Student: Which surface of the target does this binder cover? The target is a UspA domain-containing protein from Physcomitrium patens: MDMAPIPEDAEMAARTVTLPHETLQTCRHGRNILIAIDHGPDSRRAFEWALFNLVRMADTIHLVHVLPANLNQDDASVIMQATEVLFDKLQKEAYEVAMVKTERHIIEGDPGKVLSHESARLEPAAVVMGCRGRSLVKSMLLGSVSEYCTRHCLCPVIIVPHKVLNIGGDGI
The binder is a 71-residue minibinder, and this is the starting design: MDRDDLLRRRFEFDFDDDDQWMVQVYRGGDLDVIIAASNEKSFERFAEWLLERRGLDDDARFVLKPKARRR

Here is the predicted structure of the unmutated complex.
Amino acid sequence: MDMAPIPEDAEMAARTVTLPHETLQTCRHGRNILIAIDHGPDSRRAFEWALFNLVRMADTIHLVHVLPANLNQDDASVIMQATEVLFDKLQKEAYEVAMVKTERHIIEGDPGKVLSHESARLEPAAVVMGCRGRSLVKSMLLGSVSEYCTRHCLCPVIIVPHKVLNIGGDGI
Amino acid sequence: MDRDDLLRRRFEFDFDDDDQWMVQVYRGGDLDVIIAASNEKSFERFAEWLLERRGLDDDARFVLKPKARRR
């Protein structure tokens, strides 16, 4: 009875596996989803994209923020505090929107290398990131972090582009 | 190109050591997401997600763009 009808995550993954009823093992296994978070708007958009399009209730979202190296202690402390506040908000949103748990990671280093190492350790189903960070230069279009990850992560990398408010995605 | 061509080709990988595959997903004419894979297993995992059509409507488009190869 109690195993029956629950609004199972299997609904979102109930697709192909051969089991006679909903118990689709591979579709029902919790996955790790790694999401790179910075304080720019693109990473927030990437997080929300993942909630609506990728994650399932049994998954775990790993929020990863990479702290720049060589910050003095005062600056590092400010950024860490701001990041914990941001993580608190994202954790709440993950519960409210998708009933998904989160784990948070703040790691110092080079963003591409940190994310690639974490993806090797966590073996996530995907790494999700925004197209650019808080950089105010157009070179975010190069996406050096995302390019590094696409070359070095063994799992898929999902890049969520910035959506232009004025629908100005006019050209490419 | 049209959707049928993309569907026929998206699961036939031709990776060599330097190839990467990117799938651009469009909704309503706007780029919605880019999915990049550095290997065939990685891309096959996403192909399953794409085929499930999890809330994507009929106007979603898939554009396969391999990264430029080096010679």
């Amino acid at each position: 009875m109690d195993m029956a009808p629950i609004p199972e995550d299997a609904e979102m993954a109930a697709r192909t596996v051969t089991l006679p009823h909903e118990t689709l093992q591979t579709c029902r296994h919790g996955r790790n989803i790694l999401i790179a978070i910075d304080h720019g708007p693109d990473s927030r958009r990437a997080f929300e994209w993942a909630l609506f399009n990728l994650v399932r209730m049994a998954d775990t979202i790993h929020l990863v923020h990479v702290l720049p190296a060589n910050l003095n202690q005062d600056d590092a402390s400010v950024i860490m505090q701001a990041t914990e506040v941001l993580f608190d908000k994202l954790q709440k949103e993950a519960y409210e929107v998708a009933m998904v748990k989160t784990e948070r990671h703040i790691i110092e280093g080079d963003p591409g290398k940190v994310l690639s190492h974490e993806s090797a350790r966590l073996e996530p189903a995907a790494v999700v990131m925004g197209c650019r960070g808080r950089s105010l230069v157009k070179s975010m279009l190069l996406g050096s972090v995302s390019e590094y990850c696409t070359r070095h992560c063994l799992c898929p990398v999902i890049i969520v582009p910035h959506k232009v408010l004025n629908i100005g995605g006019d050209g490419i | 190109m049209d959707r049928d061509d993309l569907l026929r080709r998206r699961f036939e990988f031709d990776f060599d050591d330097d190839d990467q595959w990117m799938v651009q997903v469009y909704r309503g004419g706007d780029l919605d997401v880019i999915i990049a894979a550095s290997n065939e297993k990685s891309f096959e995992r996403f192909a399953e997600w794409l085929l499930e059509r999890r809330g994507l409507d009929d106007d979603a488009r898939f554009v396969l763009k391999p990264k430029a190869r080096r010679r």

Tutor: It covers the edge of a target strand, Val157 to Val160, and the ground on either side. The binder's second strand lies along that edge, with backbone hydrogen bonds from Ile34 to the target's Ile159 and from Ala36 to its Val157. The binder's second helix sits over the target's Trp49, Asn53 and Leu54, and a binder loop reaches the target's Arg151. Structures and outcomes here are all computed, not measured, so experiments could tell a different story.

Student: Round one pairs L31F with R54E. Leu31, on the second strand, packs against the target's Pro161; Arg54, on the second helix, only grazes its Asn53. Give a verdict: tighter, looser or same binding?

Tutor: Looser, by prediction, so the starting design remains the working design. Neither new side chain is placed reliably by the model, so the contacts can't explain the result or divide the blame.

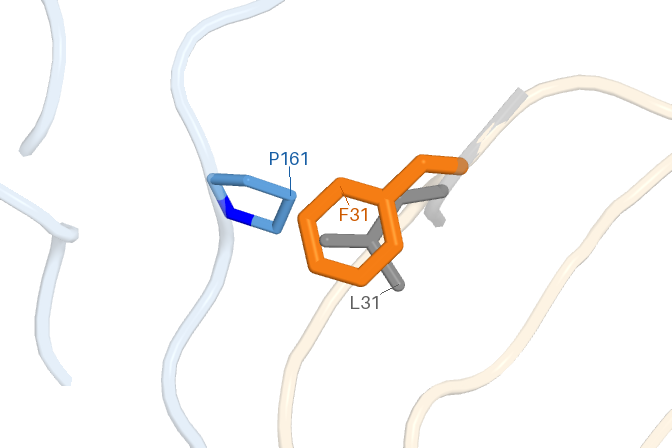
L31F on the binder, with the target's Pro161; the old side chain is gray, the new one orange and the target blue. Only one of the repeated predictions is pictured each time, with dashes for its possible hydrogen bonds; a bond that most other predictions lack is treated as absent in the text.

Student: Next, Q20I and A37D. Gln20, in a loop, packs on the target's Arg151, while Ala37, at the end of the second strand, has no steady contact. Would this pair likely compromise the binder's hold on the target?

Tutor: Unlikely; the predicted hold tightens, and both substitutions carry forward. Ile20 now packs on the target's Thr150 as well as Arg151, and Asp37 rests against Pro156. The pose shifts, costing Ser42 its contact with Pro156 and the binder's Trp49 its contact with the target's Trp49. Ile20's wider nonpolar contact may help, but the two changes aren't separated.

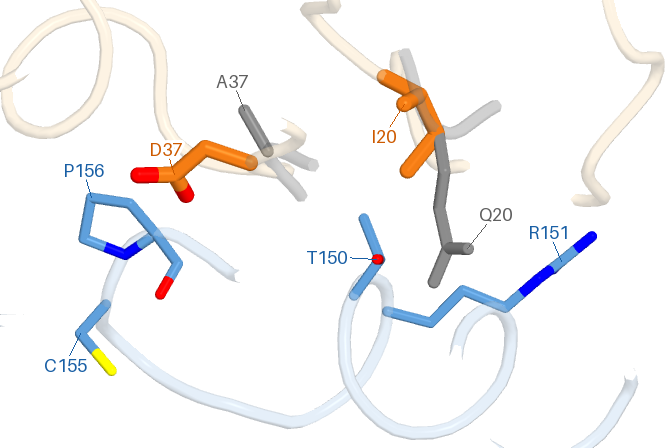
Q20I and A37D on the binder, near the target's Thr150, Arg151, Cys155 and Pro156.

Student: Now F11L, in a loop, and V23L, on the first strand. Neither old residue steadily touches the target. How does this alter the interaction?

Tutor: The model has it enhanced, and both join the working design. Yet neither leucine touches the target. In the shifted pose Asp32 loses a hydrogen bond to the target's Trp49, and Ile34 loses its packing on Ile159. The contacts don't explain this gain.

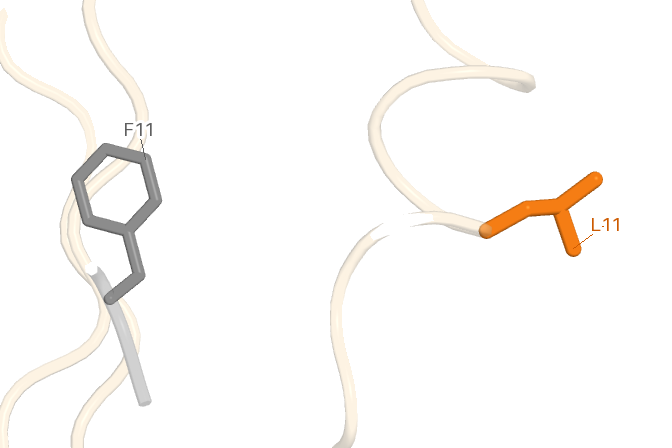
F11L on the binder, with no target residue close enough to be drawn.

Student: Then D30E and W49E. Asp30, on the second strand, touches nothing steadily; the binder's Trp49, on the second helix, packs on the target's Asn53 and Leu54. Does the binder now bind more or less avidly?

Tutor: More avidly, the predictions suggest, so both are kept. Glu49 gives up that packing and comes lightly against the target's Arg56, where its negative charge probably suits the arginine. The lost contacts of Asp32 with the target's Trp49 and of Ile34 with Ile159 also return.

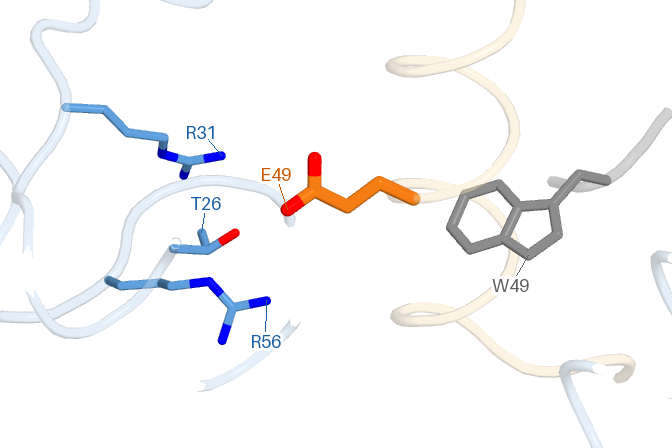
W49E on the binder, near the target's Thr26, Arg31 and Arg56.

Student: A36W and R53Q come next. Ala36, mid-strand, packs on the target's Thr150 and pairs with Val157 through its backbone. Arg53, on the second helix, packs on Asn53 and Leu54 and hydrogen-bonds to their backbone, though it sits near the like-charged Arg31 and Arg56. Gain, loss or no change?

Tutor: A large predicted loss, so the working design stays as it was. The model places neither new side chain with confidence. Tryptophan's bulk may be too much beside the target strand, but R53Q could share the blame.

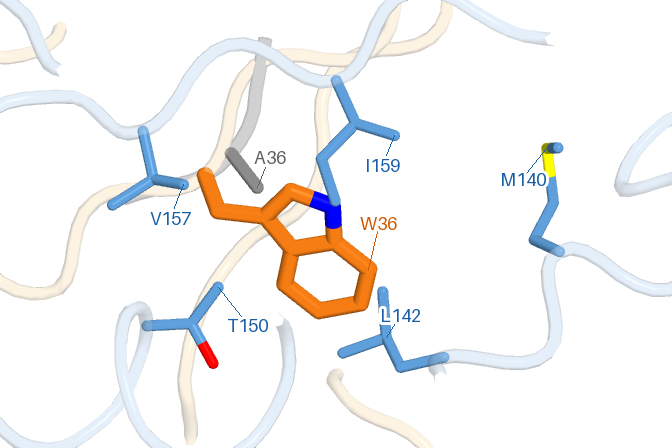
A36W on the binder, near the target's Met140, Leu142, Thr150, Val157 and Ile159.

Student: R9M and I35V? Arg9, on the first helix, has no steady contact; Ile35, on the second strand, lightly meets the target's Pro156, Val157 and Ile158. Tighter, looser or the same?

Tutor: About the same, as modelled, and the pair isn't carried forward. Met9 touches nothing steadily and Val35 keeps the same light contacts, as might be expected from two similar nonpolar side chains. Leu31 also picks up the target's Val137 in a shifted pose, with no clear benefit.

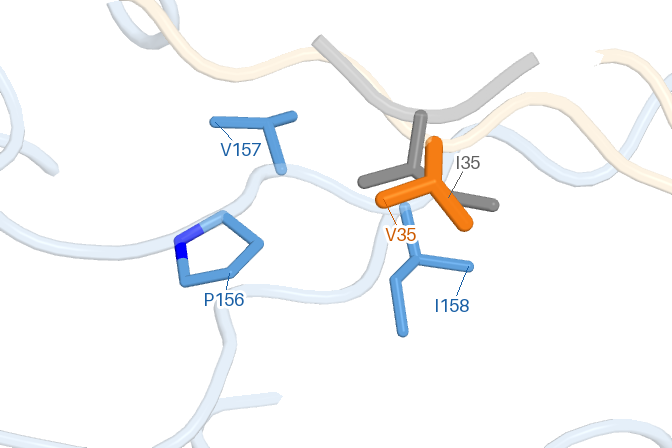
I35V on the binder, near the target's Pro156, Val157 and Ile158.

Student: Three at once: F15I, S38K and F46L. Phe15, in a loop, has no steady contact. Ser38, just past the second strand, brushes the target's Thr150 and Arg151. Phe46, on the second helix, packs on Leu54, Ala126, Pro156 and Ile158. Is the hold likely to be compromised?

Tutor: Unlikely; it is expected to tighten, and all three are kept. Ile15 now packs on the target's Leu142 and Thr150. Lys38 packs on Arg151 and hydrogen-bonds to its backbone, perhaps because it reaches further than serine. Leu46 keeps only Pro156 and Ile158. Elsewhere, Glu49 forms a salt bridge with Arg31, while Ile34 again loses Ile159. No single substitution can claim the gain.

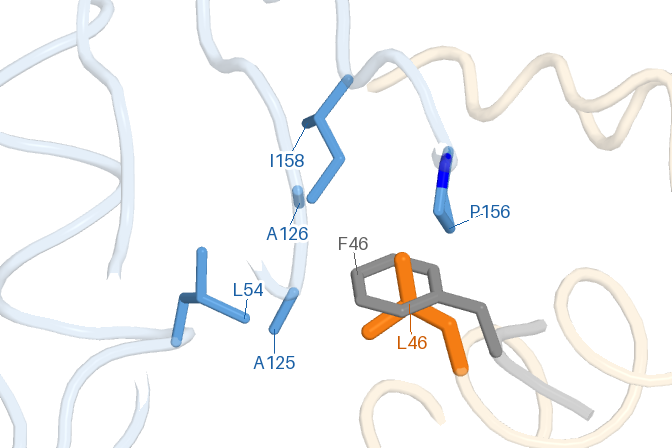
F46L on the binder, near the target's Leu54, Ala125, Ala126, Pro156 and Ile158.

Student: D16E and L31F follow. Asp16, in a loop, has a salt bridge with the target's Arg151, and Leu31 packs on Pro161. What happens to the interaction?

Tutor: It is diminished, according to the model, and the working design stands. Phe31 packs on the target's Leu165 as well as Pro161, but Glu16 has no steady contact. The lost salt bridge is a plausible cost, though L31F may contribute too.

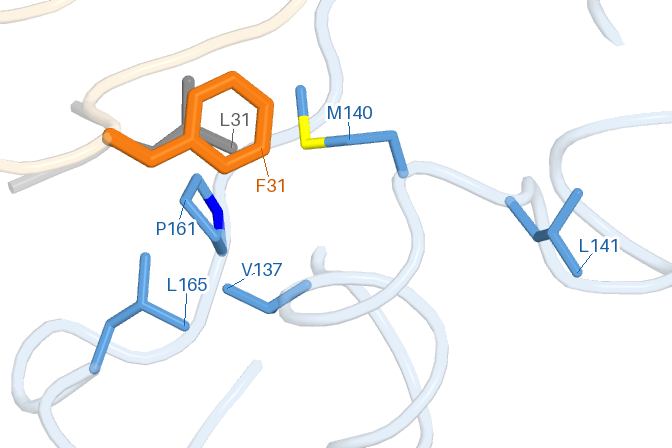
L31F on the binder, near the target's Val137, Met140, Leu141, Pro161 and Leu165.

Student: Now R10I, V33E and L50I. Arg10, on the first helix, touches nothing steadily. Val33, on the second strand, packs on the target's Trp49; Leu50, on the second helix, packs on Trp49 and Leu54. More or less avid?

Tutor: Less avid, by prediction, so none is kept. Glu33 still packs on the target's Trp49 and even adds a hydrogen bond to it. Ile50 keeps both of leucine's contacts, and Ile10 makes none. Ile15 loses its packing on Leu142, which may be part of the cost, but the contacts don't settle it.

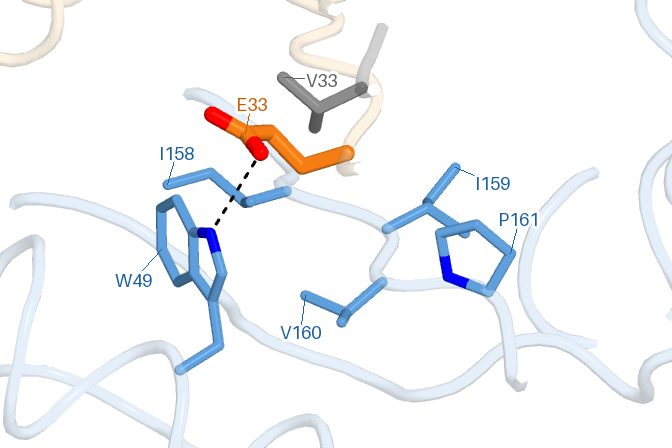
V33E on the binder, near the target's Trp49, Ile158, Ile159, Val160 and Pro161.

Student: D16Q with R53W. Asp16 holds that salt bridge with the target's Arg151. Arg53 packs on Asn53 and Leu54 and hydrogen-bonds to the backbone of Leu54 and Val55, with Arg56's like charge nearby. Gain, loss or no change?

Tutor: Loss, the model says, and the working design is unchanged. Neither Gln16 nor Trp53 makes a steady contact. Uncharged glutamine can't replace the salt bridge, and Arg53's hydrogen bonds vanish too; either could matter.

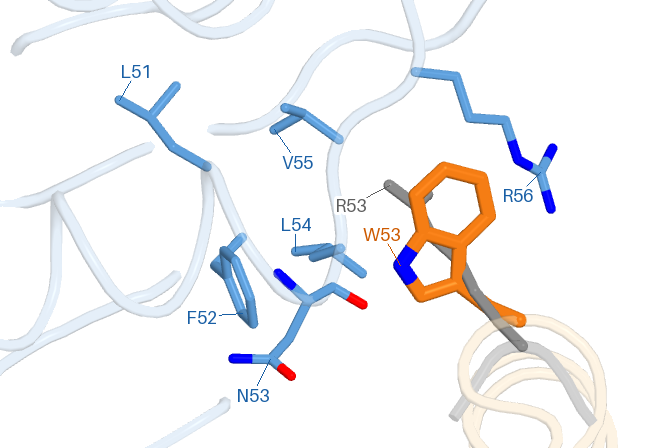
R53W on the binder, near the target's Leu51, Phe52, Asn53, Leu54, Val55 and Arg56.

Student: L50V and R54M, both on the second helix. Leu50 packs on the target's Trp49 and Leu54, and Arg54 hydrogen-bonds to Asn53. Your verdict?

Tutor: Tighter, as predicted, and both carry forward. Val50 keeps Trp49 but drops Leu54, and Met54 packs on Asn53 instead of hydrogen-bonding to it. Arg53 gains a hydrogen bond to the backbone of the target's Phe52, which may outweigh those trades.

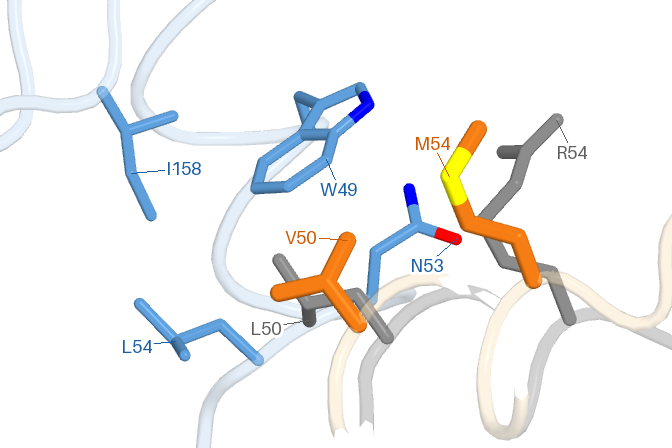
L50V and R54M on the binder, near the target's Trp49, Asn53, Leu54 and Ile158.

Student: E30R, I35W and A36Y, all on the second strand. Glu30 has no steady contact, Ile35 grazes the target's Val157 and Ile158, and Ala36 has its Thr150 packing and backbone pairing with Val157. Would these compromise the hold?

Tutor: Yes, and by a wide margin in the predictions, so all three are dropped. Yet contacts are added: Trp35 packs on Pro156 and Ile158, and Tyr36 on Leu142, Thr150 and Ile159, with the backbone pairing intact. Arg30 only skims Asn166 and Ile167. The pose shifts, though, and Glu49 loses its salt bridge with Arg31. Crowding along the strand may be to blame.

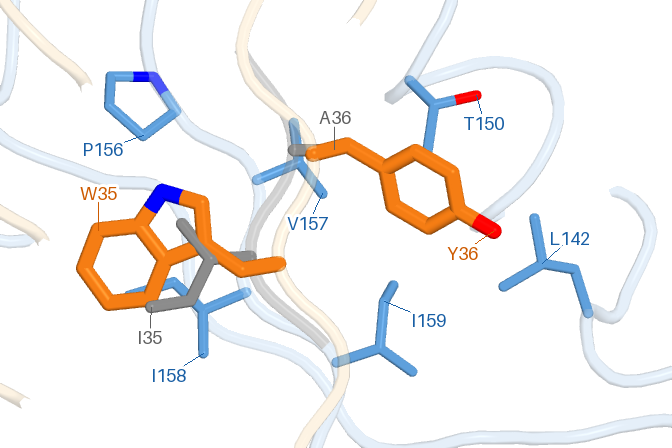
I35W and A36Y on the binder, near the target's Leu142, Thr150, Pro156, Val157, Ile158 and Ile159.

Student: M22V and V33Y? Met22, on the first strand, has no steady contact, and Val33 packs on the target's Trp49. How is the interaction altered?

Tutor: The model sees it diminished, and the working design stays. Tyr33 still packs on Trp49, and Val22 touches nothing steadily, so the contacts give no reason.

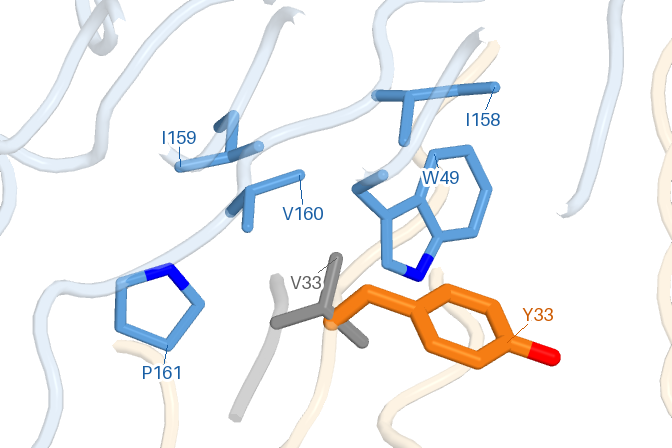
V33Y on the binder, near the target's Trp49, Ile158, Ile159, Val160 and Pro161.

Student: A36V and S42F. Ala36 has the same contacts as before; Ser42, on the second helix, lightly meets the target's Pro156. More avid or less?

Tutor: Less, it is predicted, so neither is kept. Val36 retains both of alanine's contacts, and Phe42 packs more fully on Pro156. But Ile20 loses its packing on Arg151, perhaps because the added bulk disturbs the fit. Which substitution matters is unclear.

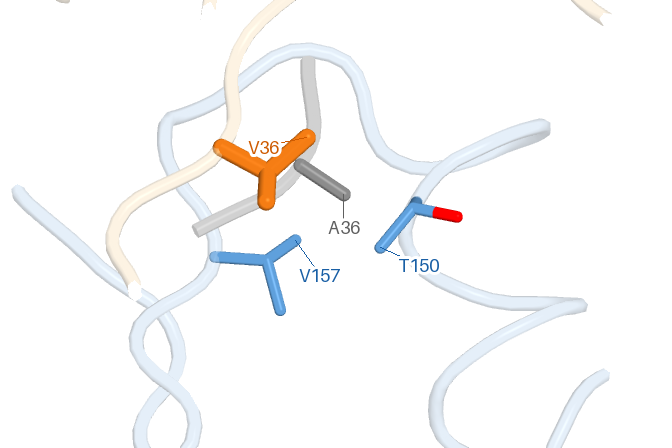
A36V on the binder, near the target's Thr150 and Val157.

Student: E12D and Q24F. Glu12, in a loop, has no steady contact; Gln24, on the first strand, only grazes the target's Met140. Gain, loss or no change?

Tutor: Gain, by prediction, and both are kept. Phe24 packs on the target's Leu141, a nonpolar match that probably helps. In the shifted pose Arg10 pairs with Leu141 through its backbone, Leu11 packs on Leu142, and Phe13 packs on Thr150. Asp12 sits near the like-charged Glu147, which is unlikely to be a benefit in itself.

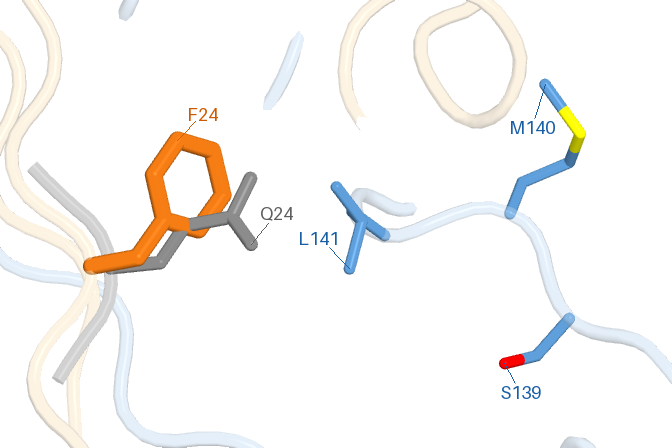
Q24F on the binder, near the target's Ser139, Met140 and Leu141.

Student: So which design finishes ahead?

Tutor: This last one, predicted to be far better than the start: MDRDDLLRRRLDFDIDDDDIWMLFVYRGGELDVIIADKNEKSFERLAEEVLERMGLDDDARFVLKPKARRR

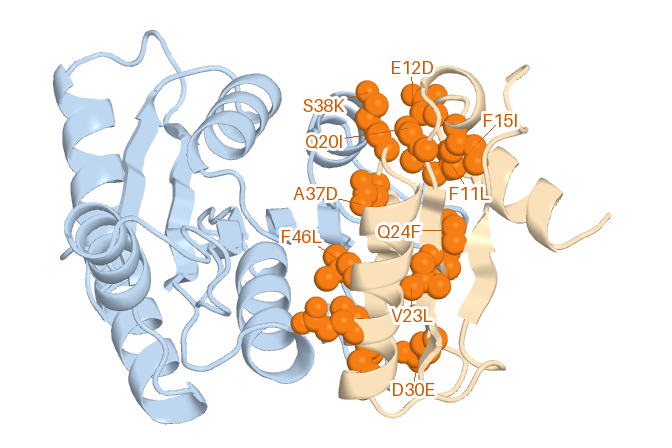
The whole final complex, with the target pale blue, the binder pale orange and the side chains changed from the start as orange spheres.

Student: What, then, does this target want from a binder?

Tutor: The predictions favor a slim strand along Val157 to Ile159. Keep position 36 small: tryptophan, tyrosine and valine all came with losses, though never alone. Leucine at 31 and valine at 33 are the safer choices, since every replacement tried there arrived in a losing set.

On the second helix, keep Arg53 for the backbone around the target's Leu54, and an acid at 49 for Arg31 and Arg56. Modest nonpolar side chains suit 46, 50 and 54, facing Pro156 and Ile158, Trp49, and Asn53 respectively.

Near Arg151, nonpolar Ile20 and long Lys38 fit well. Acids help there too: Asp18 makes the salt bridge in the final model, and both replacements of Asp16 came with losses. At 24, an aromatic side chain suits Leu141.

Avoid bulk on the central strand, avoid giving up charge pairs, and don't judge by added contacts alone: some losing designs had more of them.